A glutamate on a strand of the target, a DUF3846 domain-containing protein, distinguished this site: a run of consecutive residues in the starting nanobody all made backbone hydrogen bonds to it. Every structure and binding outcome described here was predicted by computation, and none came from an assay.

Target: MAEIIKTNGTRQSVQPANGTDFTLKEMQAIVGGDIELVFLNETEIMVVNEEGKINDLAYNSAATRIFKENHPSVSDYIVGDVLVCDNKQIK

Starting nanobody: QLQLVESGGGLVQAGGSLRLSCTASGSNYPMGWFRQGPGKEREFVAYITRRLLVPYYADSVKGRFTISRDNAKNTLYLQMNSLKSEDTAVYYCAAFDISRLEWAVWGKGTRVTVSS

Here is the predicted structure of the unmutated complex.
Amino acid sequence: MAEIIKTNGTRQSVQPANGTDFTLKEMQAIVGGDIELVFLNETEIMVVNEEGKINDLAYNSAATRIFKENHPSVSDYIVGDVLVCDNKQIK
Amino acid sequence: QLQLVESGGGLVQAGGSLRLSCTASGSNYPMGWFRQGPGKEREFVAYITRRLLVPYYADSVKGRFTISRDNAKNTLYLQMNSLKSEDTAVYYCAAFDISRLEWAVWGKGTRVTVSS
């Protein structure tokens, strides 16, 4: 299952258009720019805007909570809308 | 054209440590380490993001290996501690091409041999 997690805290279920994997364009449209792929665990990836902080995207408290739960030693935070999906849904 | 050059491999006793380096001719890529042991397929070892610097490790190396990068020097590192004979392999540096969503650039590898 895949979700868009917006900066206002809403979560929106989403599926890749081809039914199996998200394309680069789809991921870029969701986050609003170039992407970074952050592995959360063995099965899940968070797709984030690579330049979100430079472009002053809004703080994402829900995404930051998920990020910190999976990476408690990393002192950082997540901004902008993100995609959380299974690693098999990204080629 | 991006080029990756590994160094730091060698012979080390079990329980020992070794630090691998990979110098890149450019700096705009997520990067990782893979390895290929005798008679085995190439396997993932570790990955680090470009800007957030968030590492991720294969289960077999968690707690023993540390990936890091120095973007100012275009250099990727792998600190390998508590080495085991099972870690014997050729270690490859790789760069991930976001535009193609694939590991597109590979170094020639550096050999690590762990003796008992």

That glutamate was the target's Glu36, with residues numbered sequentially along each chain rather than by an antibody scheme. Each candidate introduced one or more swaps into the nanobody and was compared with its parent, the best design so far.

## Candidate 1: L52Y

The binder's Leu52 made a backbone hydrogen bond to target Glu36. L52Y made for an essentially unchanged binder in the prediction and was set aside. Tyrosine kept the bond and reached target Val48, Lys53 and Ile78, but the added contact brought no evident gain.

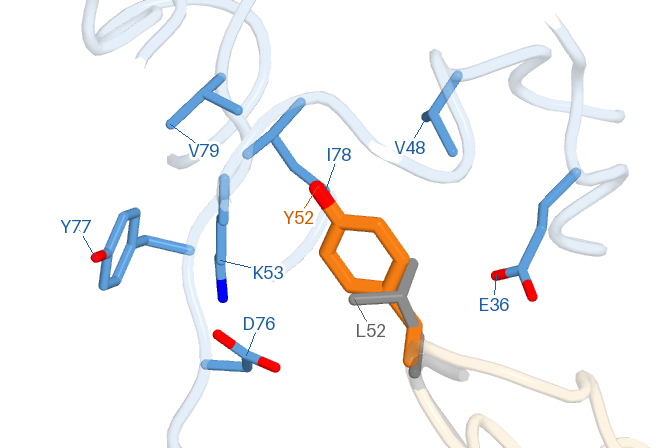
L52Y, with the old side chain gray and the new one orange, beside target Glu36, Val48, Lys53 and Ile78 in blue. Each close-up shows one of several predicted models, with close polar atoms joined by dashes; a bond that most other predictions lack is treated as absent in the text.

## Candidate 2: V54W

The binder's Val54 rested against target Val38, Phe67 and His71. The V54W variant was predicted to bind less strongly than the starting design. Tryptophan traded target His71 for Ile78 and Asp76, hydrogen-bonding to the latter, while binder Tyr56 picked up His71. These contacts did not explain the loss.

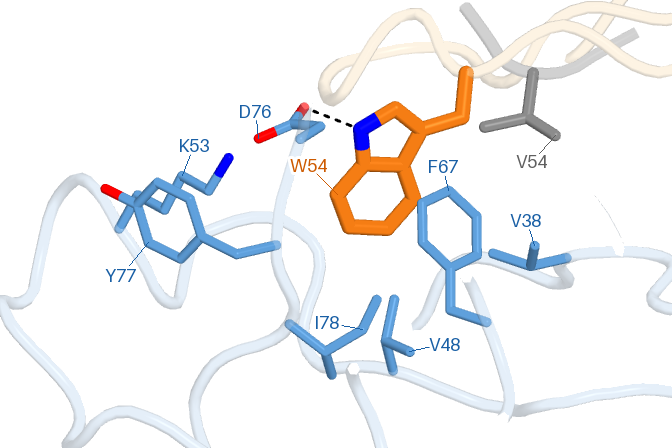
V54W near target Val38, Phe67, Asp76 and Ile78.

## Candidate 3: Y47V+L52G

The binder's Tyr47 hydrogen-bonded to the backbone of target Leu37 and leaned on Phe39, while its Leu52 bonded to Glu36. Together the swaps sharply reduced predicted affinity. No reliable bound arrangement emerged. Loss of the tyrosine's contacts, added flexibility from glycine, or both could have been responsible.

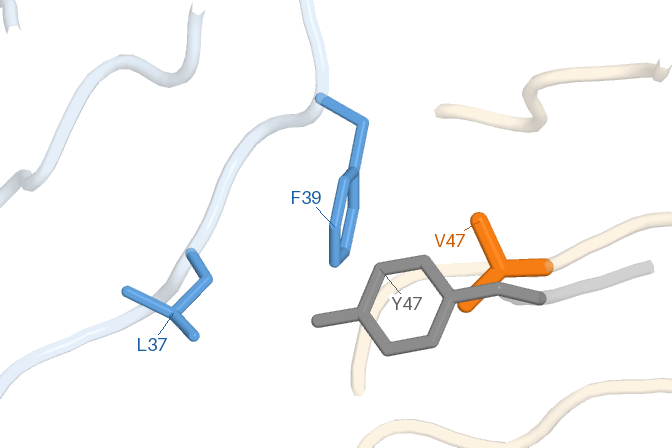
Y47V beside target Leu37 and Phe39.

## Candidate 4: P30E+R51S

The binder's Pro30 had no lasting target contact; its Arg51 made a backbone bond to target Glu36 and lay against Glu50. P30E+R51S was a heavy loser in predicted binding. The complex could not be modelled confidently. Adding negative charge while removing positive charge may have suited this acidic site poorly.

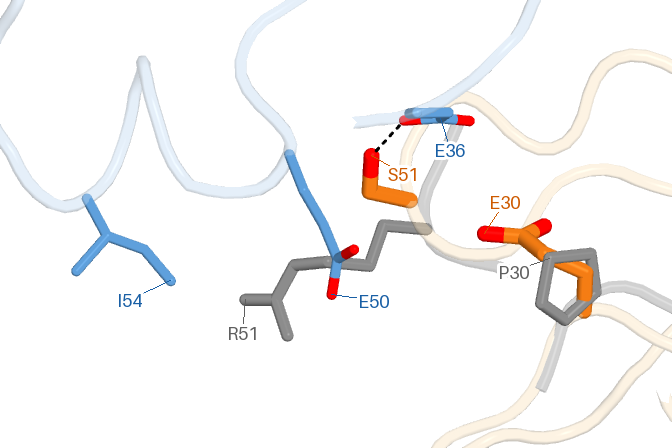
P30E+R51S with target Glu36, Glu50 and Ile54.

## Candidate 5: R51S+V54I

The binder's Arg51 met target Glu36 and Glu50, and its Val54 met Val38, Phe67 and His71. For R51S+V54I, the computed verdict was neutral, and neither swap was kept. Serine added a hydrogen bond to target Glu50, while isoleucine lost His71. Tolerance of serine here cast suspicion on P30E in the previous candidate, without isolating it.

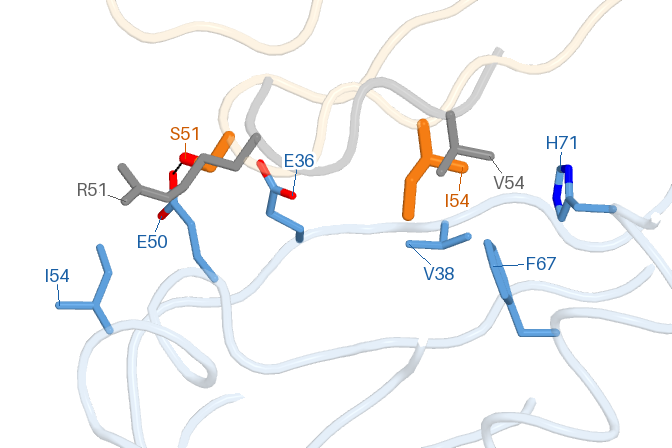
R51S+V54I among target Glu36, Val38, Glu50 and Phe67.

## Candidate 6: Y56L+S99M

The binder's Tyr56 lay against target Phe39 and Asn41 and hydrogen-bonded to the Glu42 backbone; its Ser99 only grazed target Leu24. Y56L+S99M made for a worse predicted binder. The nanobody's placement became uncertain, and either swap might have contributed.

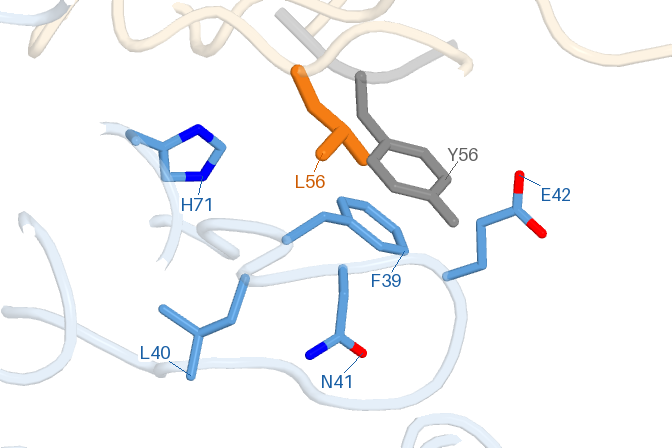
Y56L beside target Phe39, Asn41 and Glu42.

## Candidate 7: T49Y

The binder's Thr49 sat against target Val38. The T49Y variant was predicted to bind far less strongly than the starting design. No dependable complex formed in the model, suggesting that an aromatic ring was too large for a position so close to the target strand.

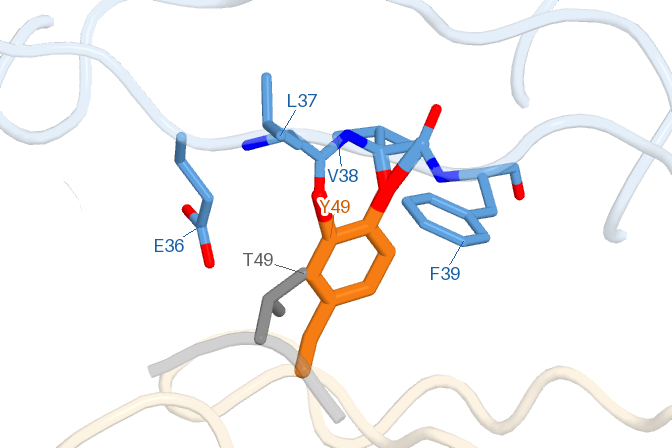
T49Y beside target Glu36, Leu37, Val38 and Phe39.

## Candidate 8: Y56L

This time binder Tyr56, the partner of target Phe39, Asn41 and Glu42, was replaced alone. The swap reduced predicted affinity and left the binding geometry unresolved. Y56L was thus harmful even without S99M, probably because leucine offered neither a flat ring nor a hydrogen-bonding hydroxyl.

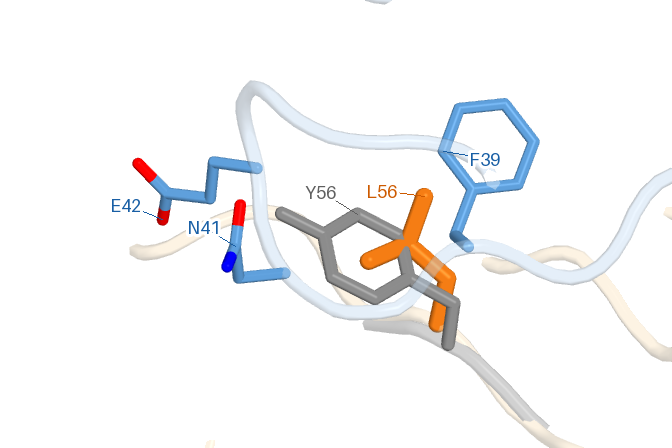
Y56L with target Phe39, Asn41 and Glu42.

## Candidate 9: I98M+L101F

The binder's Ile98 touched target Ile35, and its Leu101 touched Met27. I98M+L101F counted as a loss for predicted binding. Methionine added target Leu37, while phenylalanine left Met27 for Leu37, Ile90 and Lys91. Giving up Met27 may have outweighed the new packing, although the swaps were not separated.

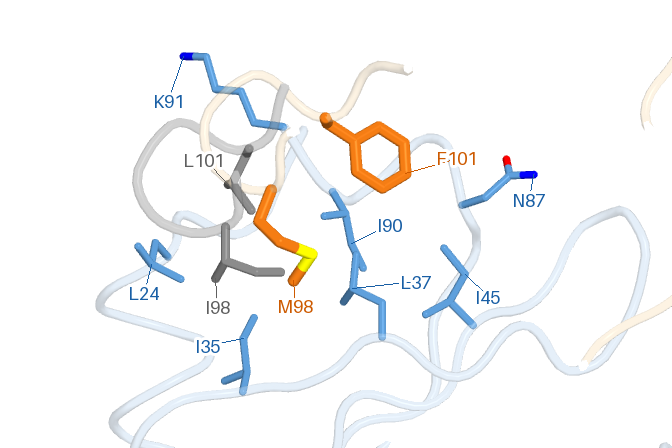
I98M+L101F among target Ile35, Leu37, Ile90 and Lys91.

## Candidate 10: V54S

Serine replaced binder Val54, the neighbor of target Val38, Phe67 and His71. The computed verdict was unfavorable. Serine retained only Phe67, and new contacts from binder Pro55 to target His71 and Val74 did not compensate. A small polar side chain probably covered this largely nonpolar patch poorly.

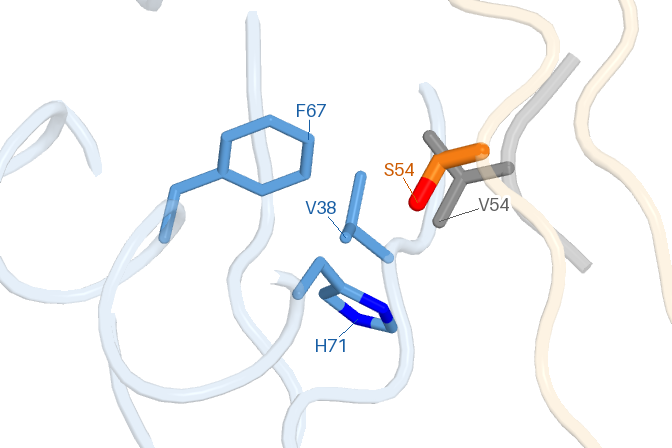
V54S near target Val38, Phe67 and His71.

## Candidate 11: R50E

The binder's Arg50 formed a salt bridge with target Glu50 and a backbone bond to Glu36. R50E left predicted binding about the same and was not retained. The backbone bond survived, although the new carboxylate lay near both target glutamates, and binder Thr49 and Leu52 gained contacts with Glu36. Either those gains offset the repulsion or the salt bridge had contributed little.

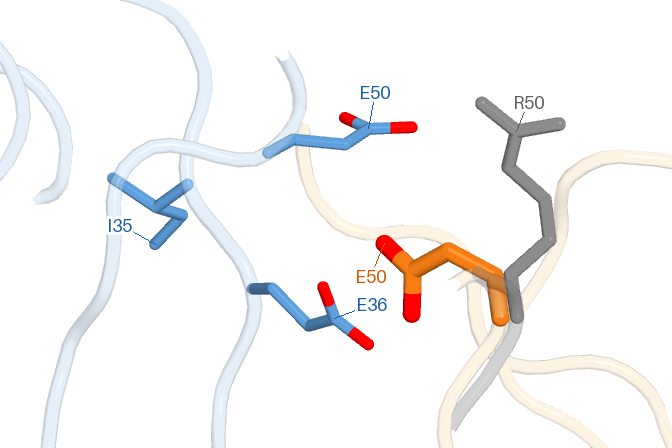
R50E beside target Ile35, Glu36 and Glu50.

## Candidate 12: I98L

The binder's Ile98 rested on target Ile35. The I98L variant was predicted to bind about as strongly as the starting design, which remained the best design so far. Leucine touched both Ile35 and Leu37 of the target, and the two isomers apparently served equally well.

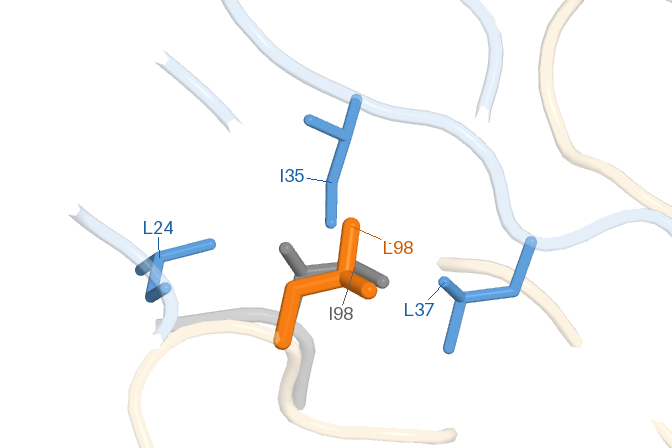
I98L near target Leu24, Ile35 and Leu37.

## Candidate 13: L52Y+V54W

Aromatic residues replaced both binder Leu52, bonded to target Glu36, and binder Val54, set against Val38, Phe67 and His71. The pair enhanced predicted affinity and was carried forward.

Tyr52 now hydrogen-bonded to the target backbone at Asn49, Glu50, Gly52 and Lys53. Trp54 covered target Val38, Phe67 and Ile78 and bonded to Asp76, while binder Thr49 gained a bond to Glu36. Alone, L52Y had been neutral and V54W harmful, so the benefit depended on the combination. Each ring had touched target Ile78 when introduced singly; with both present, tryptophan may have claimed that surface and steered tyrosine toward the backbone groups.

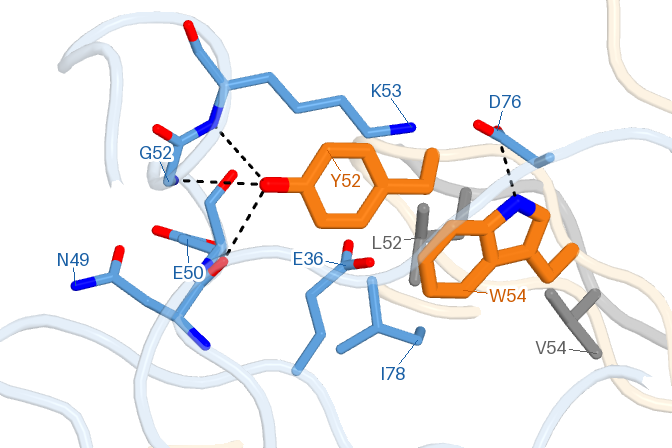
L52Y+V54W among target Asn49, Glu50, Gly52, Lys53, Asp76 and Ile78.

## Candidate 14: R51S+W54V

In the new best design so far, binder Arg51 touched target Glu36 and Glu50 and formed a salt bridge with Glu51, while binder Trp54 spanned Val38, Phe67, Asp76 and Ile78. R51S+W54V lost by a wide margin in predicted binding. The salt bridge and the tryptophan's contacts with Asp76 and Ile78 disappeared. Binder Tyr52 returned to target Ile78 and lost its bonds to Asn49 and Glu50, consistent with tryptophan having positioned it, though R51S may have shared the blame.

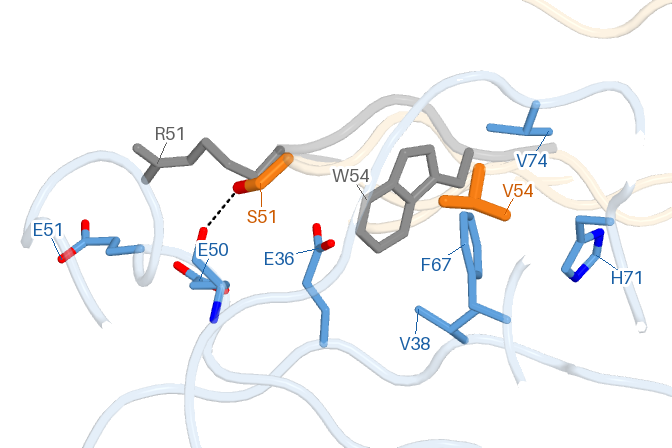
R51S+W54V with target Glu36, Val38, Glu50, Glu51 and Phe67.

## Candidate 15: R51S+Y52L

The binder's Arg51 lay among the target glutamates, and its Tyr52 bonded to the target backbone around Glu50. For R51S+Y52L, the computed verdict was strongly unfavorable. No trustworthy arrangement was found. Trp54 had presumably suffered from losing its tyrosine partner, but the serine's share could not be separated.

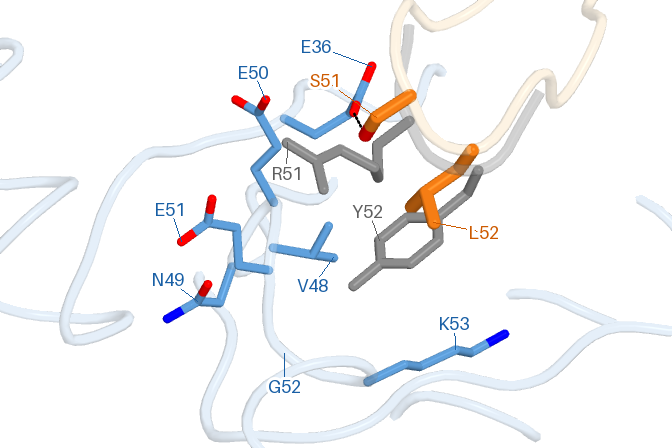
R51S+Y52L near target Glu36, Asn49, Glu50, Glu51 and Lys53.

## Candidate 16: F96Y

The binder's Phe96 lay against target Leu37. F96Y made for a better predicted binder and was kept. Tyrosine preserved that packing with no new hydrogen bond to the target, and binder Tyr52 lost its bond to Lys53. The contacts left the gain unexplained.

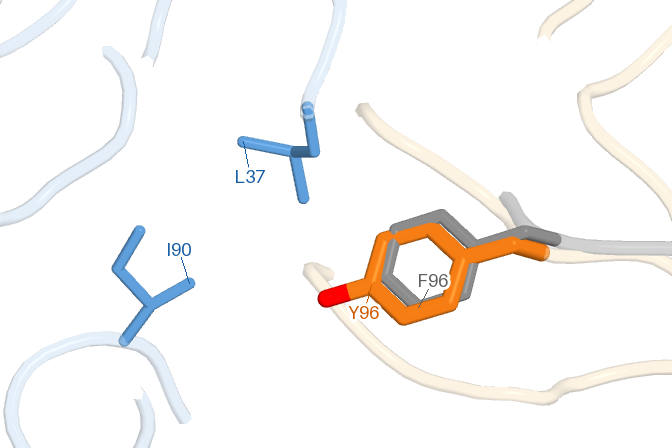
F96Y beside target Leu37 and Ile90.

## Candidate 17: T49K+L101I

The binder's Thr49 now hydrogen-bonded to target Glu36, and its Leu101 touched Met27 and Ile90. The T49K+L101I variant was predicted to bind far less strongly than the best design so far, and it could not be placed reliably. As with T49Y, crowding at position 49 was plausible, despite lysine's complementary charge, but L101I might also have mattered.

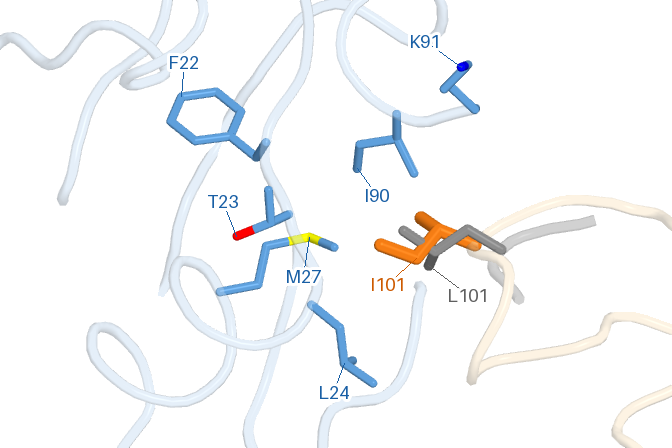
L101I among target Leu24, Met27, Ile90 and Lys91.

## Candidate 18: P30A+R51V

The binder's Pro30 still lacked a stable target contact, while its Arg51 touched target Glu36 and Glu50 and paired with Glu51. P30A+R51V enhanced predicted affinity, and both swaps were kept. Alanine likewise made no lasting contact. Valine gave up the salt bridge but retained the backbone bond and packing, and binder Tyr52 gained target Val48. A β-branched residue may have favored an extended backbone at 51, or removing proline may have relaxed its loop; neither swap was tested alone.

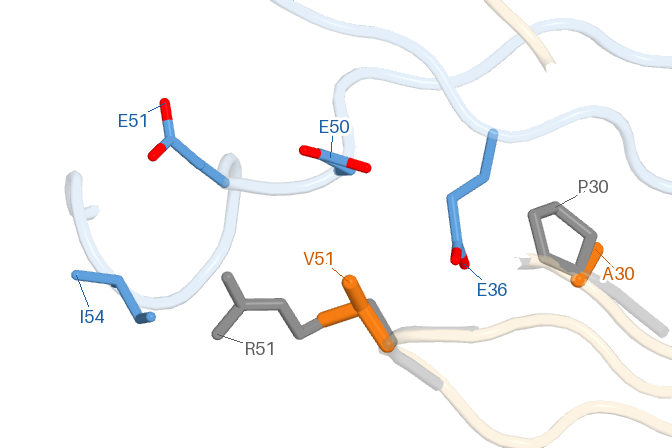
P30A+R51V with target Glu36, Glu50 and Glu51.

## The resulting design

The best design overall carried P30A+R51V+L52Y+V54W+F96Y. It was predicted to bind far better than the starting nanobody, with a confidently modelled interface.

Final nanobody: QLQLVESGGGLVQAGGSLRLSCTASGSNYAMGWFRQGPGKEREFVAYITRVYLWPYYADSVKGRFTISRDNAKNTLYLQMNSLKSEDTAVYYCAAYDISRLEWAVWGKGTRVTVSS

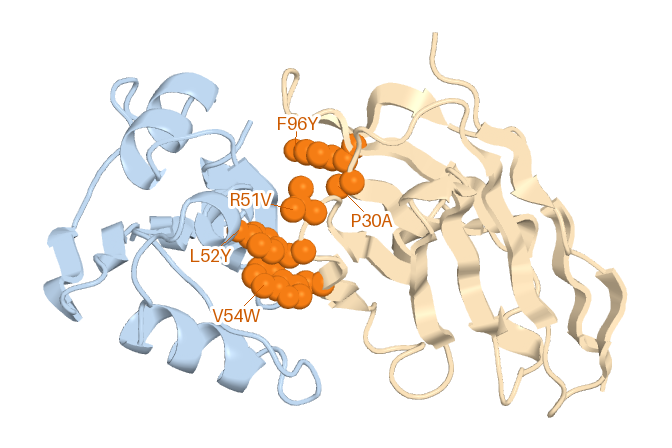
The final complex, with the target pale blue, the binder pale orange and side chains that differ from the start as orange spheres.

The predictions favored a binder whose residues 50 to 52 held target Glu36 through backbone hydrogen bonds. Positive charge there mattered less than the acidic surroundings suggested: reversal at 50 was tolerated, and valine served at 51 alongside Ala30. The clearest preference was for binder Tyr52 and Trp54 together, the first bonding to the target backbone around Glu50 and the second covering Val38, Phe67 and Ile78 while bonding to Asp76.

Around that core, the favored binder had a compact threonine at 49, tyrosines at 47 and 56 combining packing with bonds to the target backbone, tyrosine at 96 against target Leu37, and aliphatic side chains at 98 and 101. The predictions argued against bulk at 49, leucine at 56, serine at 54, and Trp54 without Tyr52. Glu30, Val47, Gly52, Met98, and Phe or Ile at 101 in the binder also warranted caution, though each appeared only in a losing pair of swaps.